Student: The target is ClpS, the bacterial adapter protein of the ATP-dependent Clp protease, and the site is a mostly helical surface. The binder is a nanobody.

Target sequence: MSSCTSCEVKDQTNTAQLPEWGKRYKVILLNDDVTTMDFVVMILLDVFLKSFDDAVELMFQIHYEGMGIAGVYVKEIAEAKQEQVRQLAAAAGFPLRCTLMQE

Starting nanobody: QVQLVESGGGLVQAGGSLRLSCAASGRTDNIIILGWFRQAPGKERDIVAAIFGSLGTSYYADSVKGRFTISRDNAKNTVYLQMNSLKPEDTAVYYCNALRELPGERSYENSWGQGTQVTVSS

Structure prediction before any mutation:
Amino acid sequence: MSSCTSCEVKDQTNTAQLPEWGKRYKVILLNDDVTTMDFVVMILLDVFLKSFDDAVELMFQIHYEGMGIAGVYVKEIAEAKQEQVRQLAAAAGFPLRCTLMQE
Amino acid sequence: QVQLVESGGGLVQAGGSLRLSCAASGRTDNIIILGWFRQAPGKERDIVAAIFGSLGTSYYADSVKGRFTISRDNAKNTVYLQMNSLKPEDTAVYYCNALRELPGERSYENSWGQGTQVTVSS
Repeated sequence: MSSCTSCEVKDQTNTAQLPEWGKRYKVILLNDDVTTMDFVVMILLDVFLKSFDDAVELMFQIHYEGMGIAGVYVKEIAEAKQEQVRQLAAAAGFPLRCTLMQE
Repeated sequence: QVQLVESGGGLVQAGGSLRLSCAASGRTDNIIILGWFRQAPGKERDIVAAIFGSLGTSYYADSVKGRFTISRDNAKNTVYLQMNSLKPEDTAVYYCNALRELPGERSYENSWGQGTQVTVSS
């Protein structure tokens, strides 16, 4: 008798069954006490190509709620966005953190 | 509330130049971003350039990079947009914008000027 009919593993792991090239990653920006609000808006406009209104809204979410999803991309693009943020933050002297999380 | 008044628009031939001015008055504390936007007929208002106050750097839309320069005169509370090598597609109403944080309310205020028309003829 199939005692465990909760074969939800298949449903709960949709992205885990994708080939590596098809997996998508959230690019997440984390709030900190040093990085300025205008710098975060610049990142969202320049790296993530947000509209001005969306960039401002997301910047305030990051600032007041601690984090925000800047975009969702395939692995190589997500890693390139993360590296762009790292380079820009380092050049400006900010500790802005950008992490990836599989969707 | 920030009051923003634009000036300097007009009619100019393609290849020409104009300098827009935006005088800011009223509550100018906690301004994070000062910028220029434009709205062409039948299109949405879109960012042209912005000054990031704490960075000392400027942002430019791809369509204007190398042709437009945003600058600020803090003594006059005025932001400028120097527009060179103008093209007919630059024709629009240009708006000054200030983004001001309201920390006690955990929110923000987006203030806009009345706009100044720029028309570039071919």

How do they meet?

Tutor: Structures and binding outcomes alike are in silico predictions from a model of the interface, not measurements. Numbering runs sequentially along each chain, without an antibody scheme. The target offers hydrophobic residues such as M37, V41, F52 and F60, interspersed with polar ones such as D38. All three nanobody CDR loops reach this surface, as does part of the framework. Each chain has its own F52.

Student: What does the substitution S54N in CDR2 do?

Tutor: It is predicted to be harmless, ranking about the same. Serine's side chain hydrogen bonds to target T36 and D38. Asparagine gives up those bonds but rests against the same residues and keeps the backbone bond to D38, which suggests that the side-chain bonds are dispensable. The working design keeps S54.

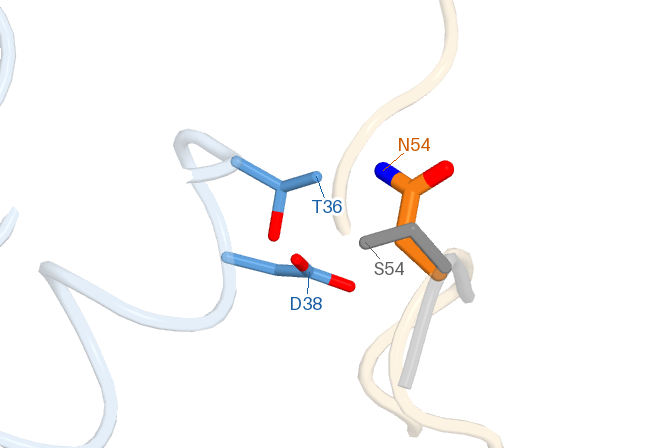
S54N beside target T36 and D38, with the old side chain in gray, the new one in orange and target residues in blue. Dashes in these pictures mark polar contacts in a single prediction; some don't hold up in repeat predictions, and the text doesn't count them.

Student: What about Y108R in CDR3?

Tutor: This design ranks higher. Tyrosine lies against target V56 and F60, while arginine keeps F60 and forms a salt bridge with E57. Its long stem and charged tip plausibly suit an aromatic ring beside an acid, although packing also shifts in CDR1 and CDR2. Y108R enters the working design.

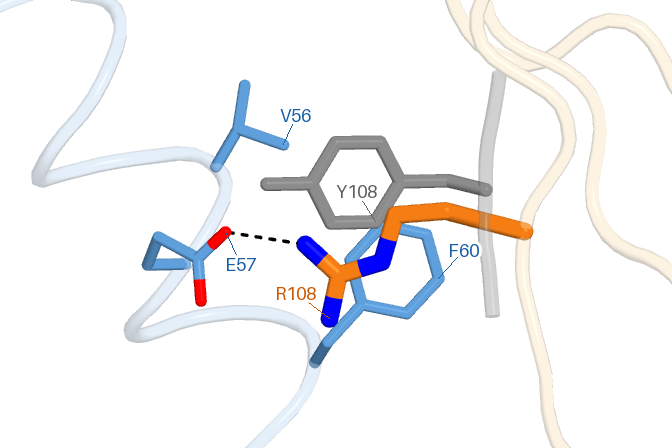
Y108R with target V56, E57 and F60.

Student: And L99M, also in CDR3?

Tutor: The calculation strongly disfavors it. Leucine touches target V56 and F60, whereas methionine reaches only V56. Both side chains are hydrophobic, so leucine's branched shape probably matters here.

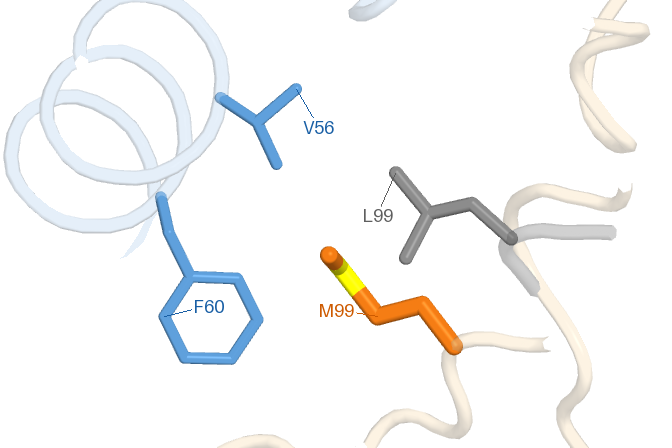
L99M with target V56 and F60.

Student: How does L55F in CDR2 fare?

Tutor: It underperforms in silico. Leucine packs against target D38 and F39 and makes a backbone hydrogen bond to D38. Phenylalanine keeps the packing and adds target M42, but that bond disappears, as does the one from binder S54 to target T36. The ring may displace the loop.

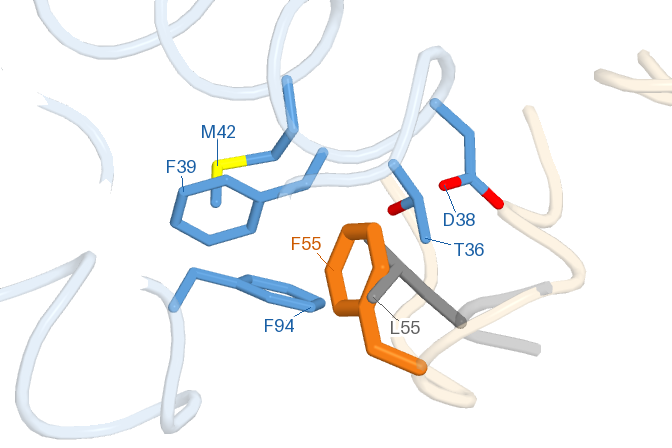
L55F with target T36, D38, F39, M42 and F94.

Student: What happens with L99I?

Tutor: It ranks lower. Isoleucine retains target F60 but loses V56, and binder I33 shifts from target V41 and F52 to V56. Even moving a branch seems to disturb neighboring packing, so L99 stays.

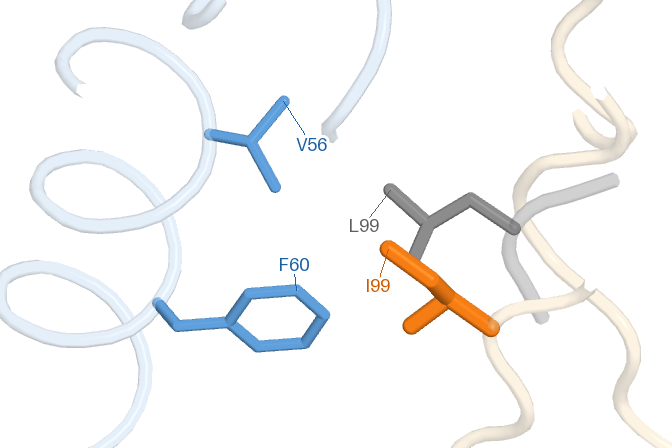
L99I beside target V56 and F60.

Student: What does I33R do in CDR1?

Tutor: It is predicted to be very harmful. Isoleucine sits against target V41 and F52, and with arginine the model cannot place the nanobody reliably. There are no new contacts to interpret, but a charge probably suits this hydrophobic patch poorly.

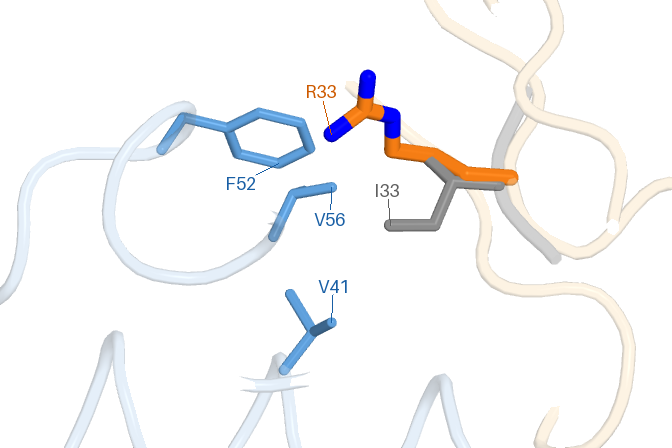
I33R laid onto the earlier design's pose, with target V41, F52 and V56.

Student: And I32K next door?

Tutor: That design ranks far lower. In the working design, isoleucine contacts target M37, D38 and F60. Lysine finds no lasting partner, and hydrogen bonds from binder S54 and R106 are lost too. The nearby acid apparently cannot compensate for the missing nonpolar packing.

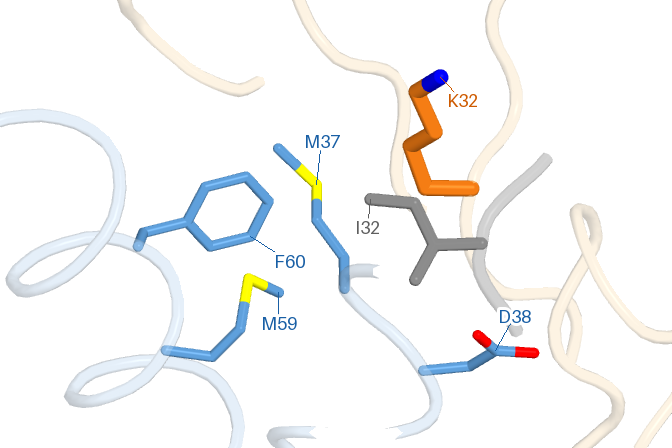
I32K with target M37, D38, M59 and F60.

Student: How about L55R?

Tutor: It underperforms by a wide margin in silico. Leucine's contacts with target D38 and F39 vanish, and arginine settles on nothing in their place. Binder I32, I33 and F52 also lose some packing, suggesting a disturbance that spreads beyond the substituted position.

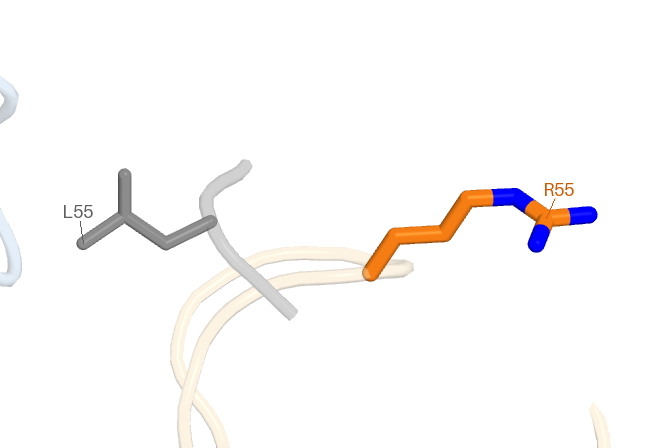
L55R with the old binder laid onto the new pose and no target residue close enough to be drawn.

Student: What comes of F52H in the binder's CDR2?

Tutor: It is heavily disfavored by the calculation. Phenylalanine lies across target D38, M42 and L45. With histidine, the nanobody adopts a different pose, and this residue meets target V56 instead. The smaller, more polar ring seems unable to anchor the original arrangement.

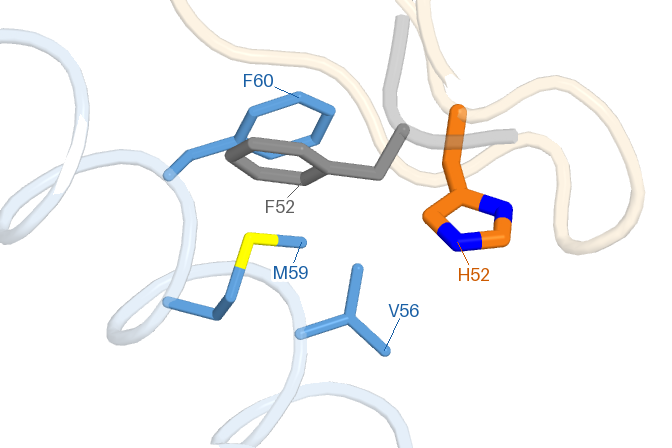
F52H with target V56, M59 and F60, the old binder laid onto the new pose.

Student: And the design with L55M?

Tutor: It ranks lower. Methionine preserves leucine's backbone bond to target D38 and its packing with D38 and F39, and it adds M42. Binder F52 does lose target L45, but the contacts offer no clear explanation for the drop.

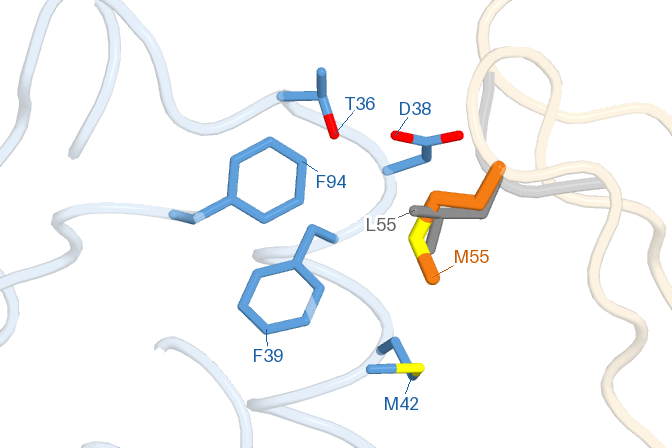
L55M with target T36, D38, F39, M42 and F94.

Student: What does R106Y do in CDR3?

Tutor: It is predicted to be very harmful. Arginine lies against target Y64 and hydrogen bonds to its backbone. Tyrosine loses that bond while touching target F60, Q61, Y64 and E65 and bonding to E65. Meanwhile, binder I32, A50 and F52 lose packing. The new local contacts may come at the expense of the fit elsewhere, and R106 is retained.

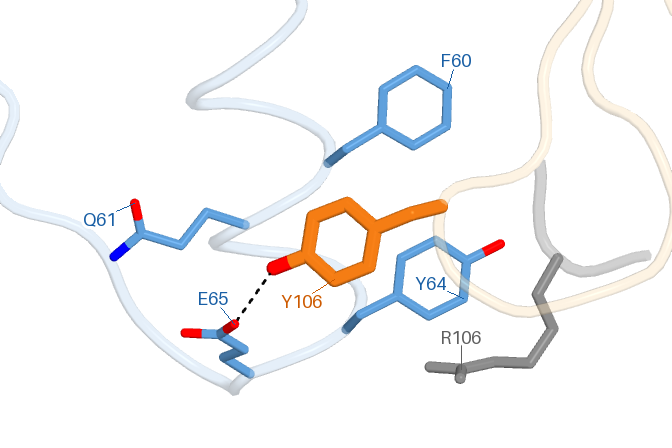
R106Y with target F60, Q61, Y64 and E65, the old binder laid onto the new pose.

Student: What about E101Y in the same loop?

Tutor: It outperforms the working design in silico. Glutamate touches target M37 and hydrogen bonds to H63 and Y64. Tyrosine keeps the bond to H63 and nestles among M37, F60, H63 and Y64. A neutral ring with a hydroxyl likely suits this aromatic cluster better than a carboxylate does. E101Y is carried forward, even though binder I32 loses target F60 and binder L99 loses target V56.

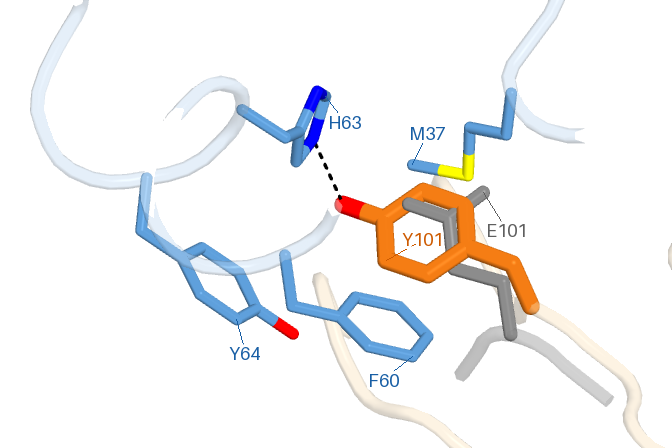
E101Y with target M37, F60, H63 and Y64.

Student: And Y101D at that position?

Tutor: The calculation disfavors it. Aspartate touches target M37 and bonds to Y64, but gives up tyrosine's packing with F60, H63 and Y64 and its bond to H63. This supports the idea that the ring's broad coverage is useful, and Y101 stays.

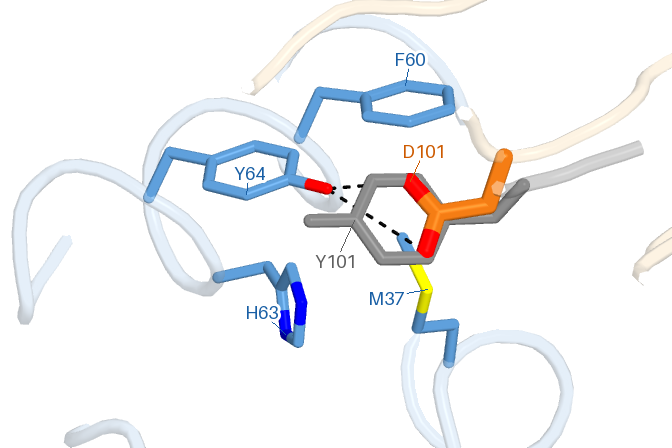
Y101D beside target M37, F60, H63 and Y64.

Student: How does the binder fare with F52R?

Tutor: It ranks far lower. Phenylalanine now spans target D38, V41, M42 and L45, while the arginine design yields no trustworthy pose. Together with the histidine result, this suggests that the patch prefers a large hydrophobic group despite the acid at its edge.

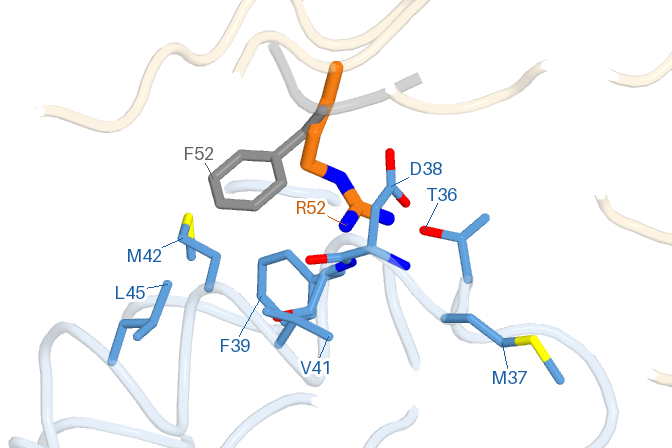
F52R laid onto the earlier design's pose, with target residues including D38, V41, M42 and L45.

Student: What happens with R108P?

Tutor: It underperforms severely in silico. Proline still touches target F60, but the salt bridge to E57 is gone. Proline also restricts the backbone, so the lost charge pair may be only part of the cost.

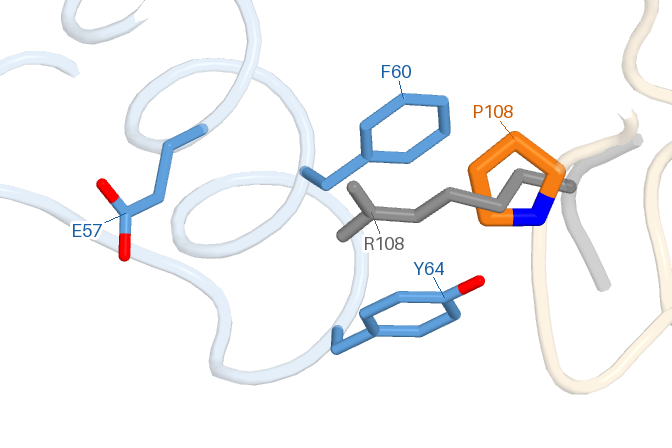
R108P with target E57, F60 and Y64.

Student: And L55A?

Tutor: This substitution is predicted to be harmful. Alanine holds no consistent contact, losing leucine's packing with target D38 and F39 and the backbone bond to D38. Since phenylalanine, methionine and arginine also rank below it, leucine appears to offer a suitable size and shape.

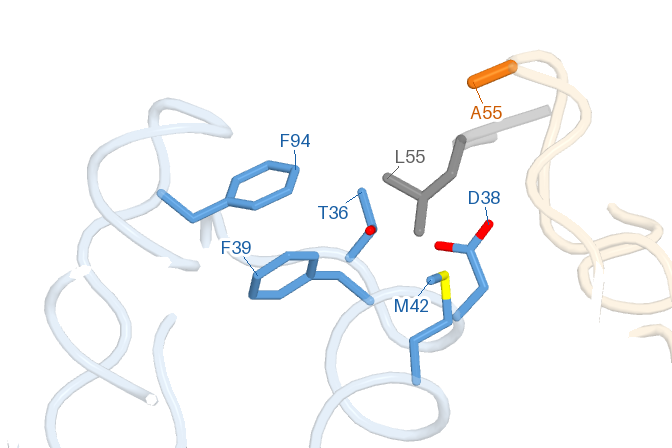
L55A with target T36, D38, F39, M42 and F94.

Student: What does G53V do in CDR2?

Tutor: It is favored by the calculation and joins the working design. Like glycine, valine makes only a backbone hydrogen bond to target D38. Nearby, binder F52 gains contact with target F52, and binder S54 trades its side-chain bonds to target T36 and D38 for packing against T36. Valine may steady the loop, but its own contacts do not explain the gain.

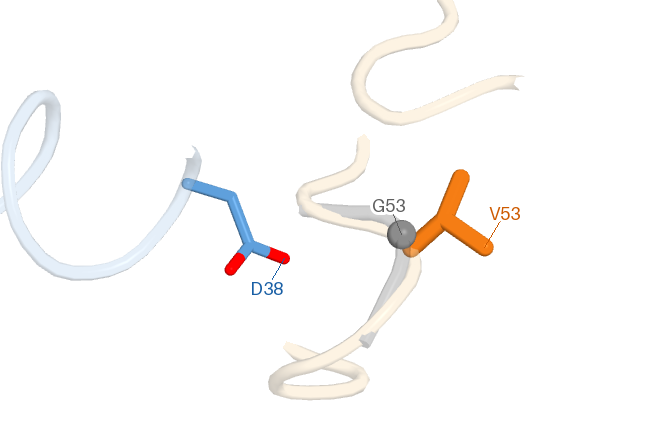
G53V beside target D38.

Student: Which design ranks highest overall?

Tutor: The one carrying G53V/E101Y/Y108R. It ranks far above the starting nanobody, and its interface is predicted with confidence.

Its sequence is: QVQLVESGGGLVQAGGSLRLSCAASGRTDNIIILGWFRQAPGKERDIVAAIFVSLGTSYYADSVKGRFTISRDNAKNTVYLQMNSLKPEDTAVYYCNALRYLPGERSRENSWGQGTQVTVSS

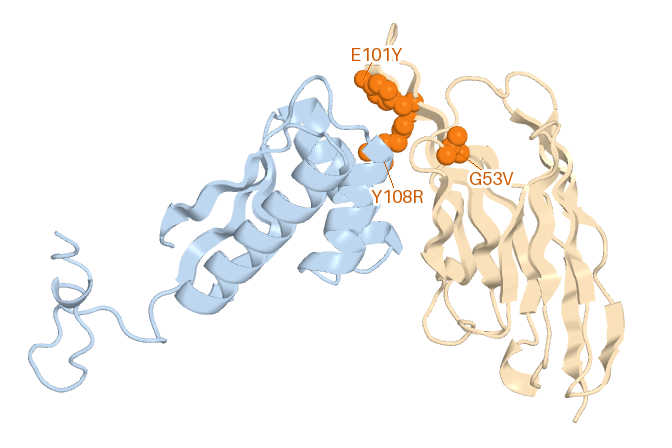
The whole final complex, with the target in pale blue, the binder in pale orange and the side chains that differ from the start as orange spheres.

Student: So what does this target want from a binder?

Tutor: The predictions favor a closely fitted hydrophobic center. Binder I32 meets target M37, binder I33 meets target V41 and F52, and the binder's F52 ring spreads over target V41, M42, L45 and F52. Binder F37, I47, A50 and Y59 also surround target F52, although no substitution tests them.

In CDR2, the favored arrangement has the backbone of positions 53 to 55 bonding to target D38. Valine is preferred to glycine at 53, serine or asparagine serves at 54, and leucine at 55 reaches target F39.

In CDR3, the predictions favor leucine at 99 against target F60 and tyrosine at 101 among target M37, F60, H63 and Y64. They also favor arginine at 106 against target Y64, and arginine at 108 paired with target E57.

They argue against positive charges at binder positions 32, 33, 52 and 55, histidine at 52, acids at 101, tyrosine at 106 and proline at 108. Even the conservative replacements tried for binder L55 and L99 rank lower, so this surface appears to want side chains of a particular shape as well as hydrophobic ones.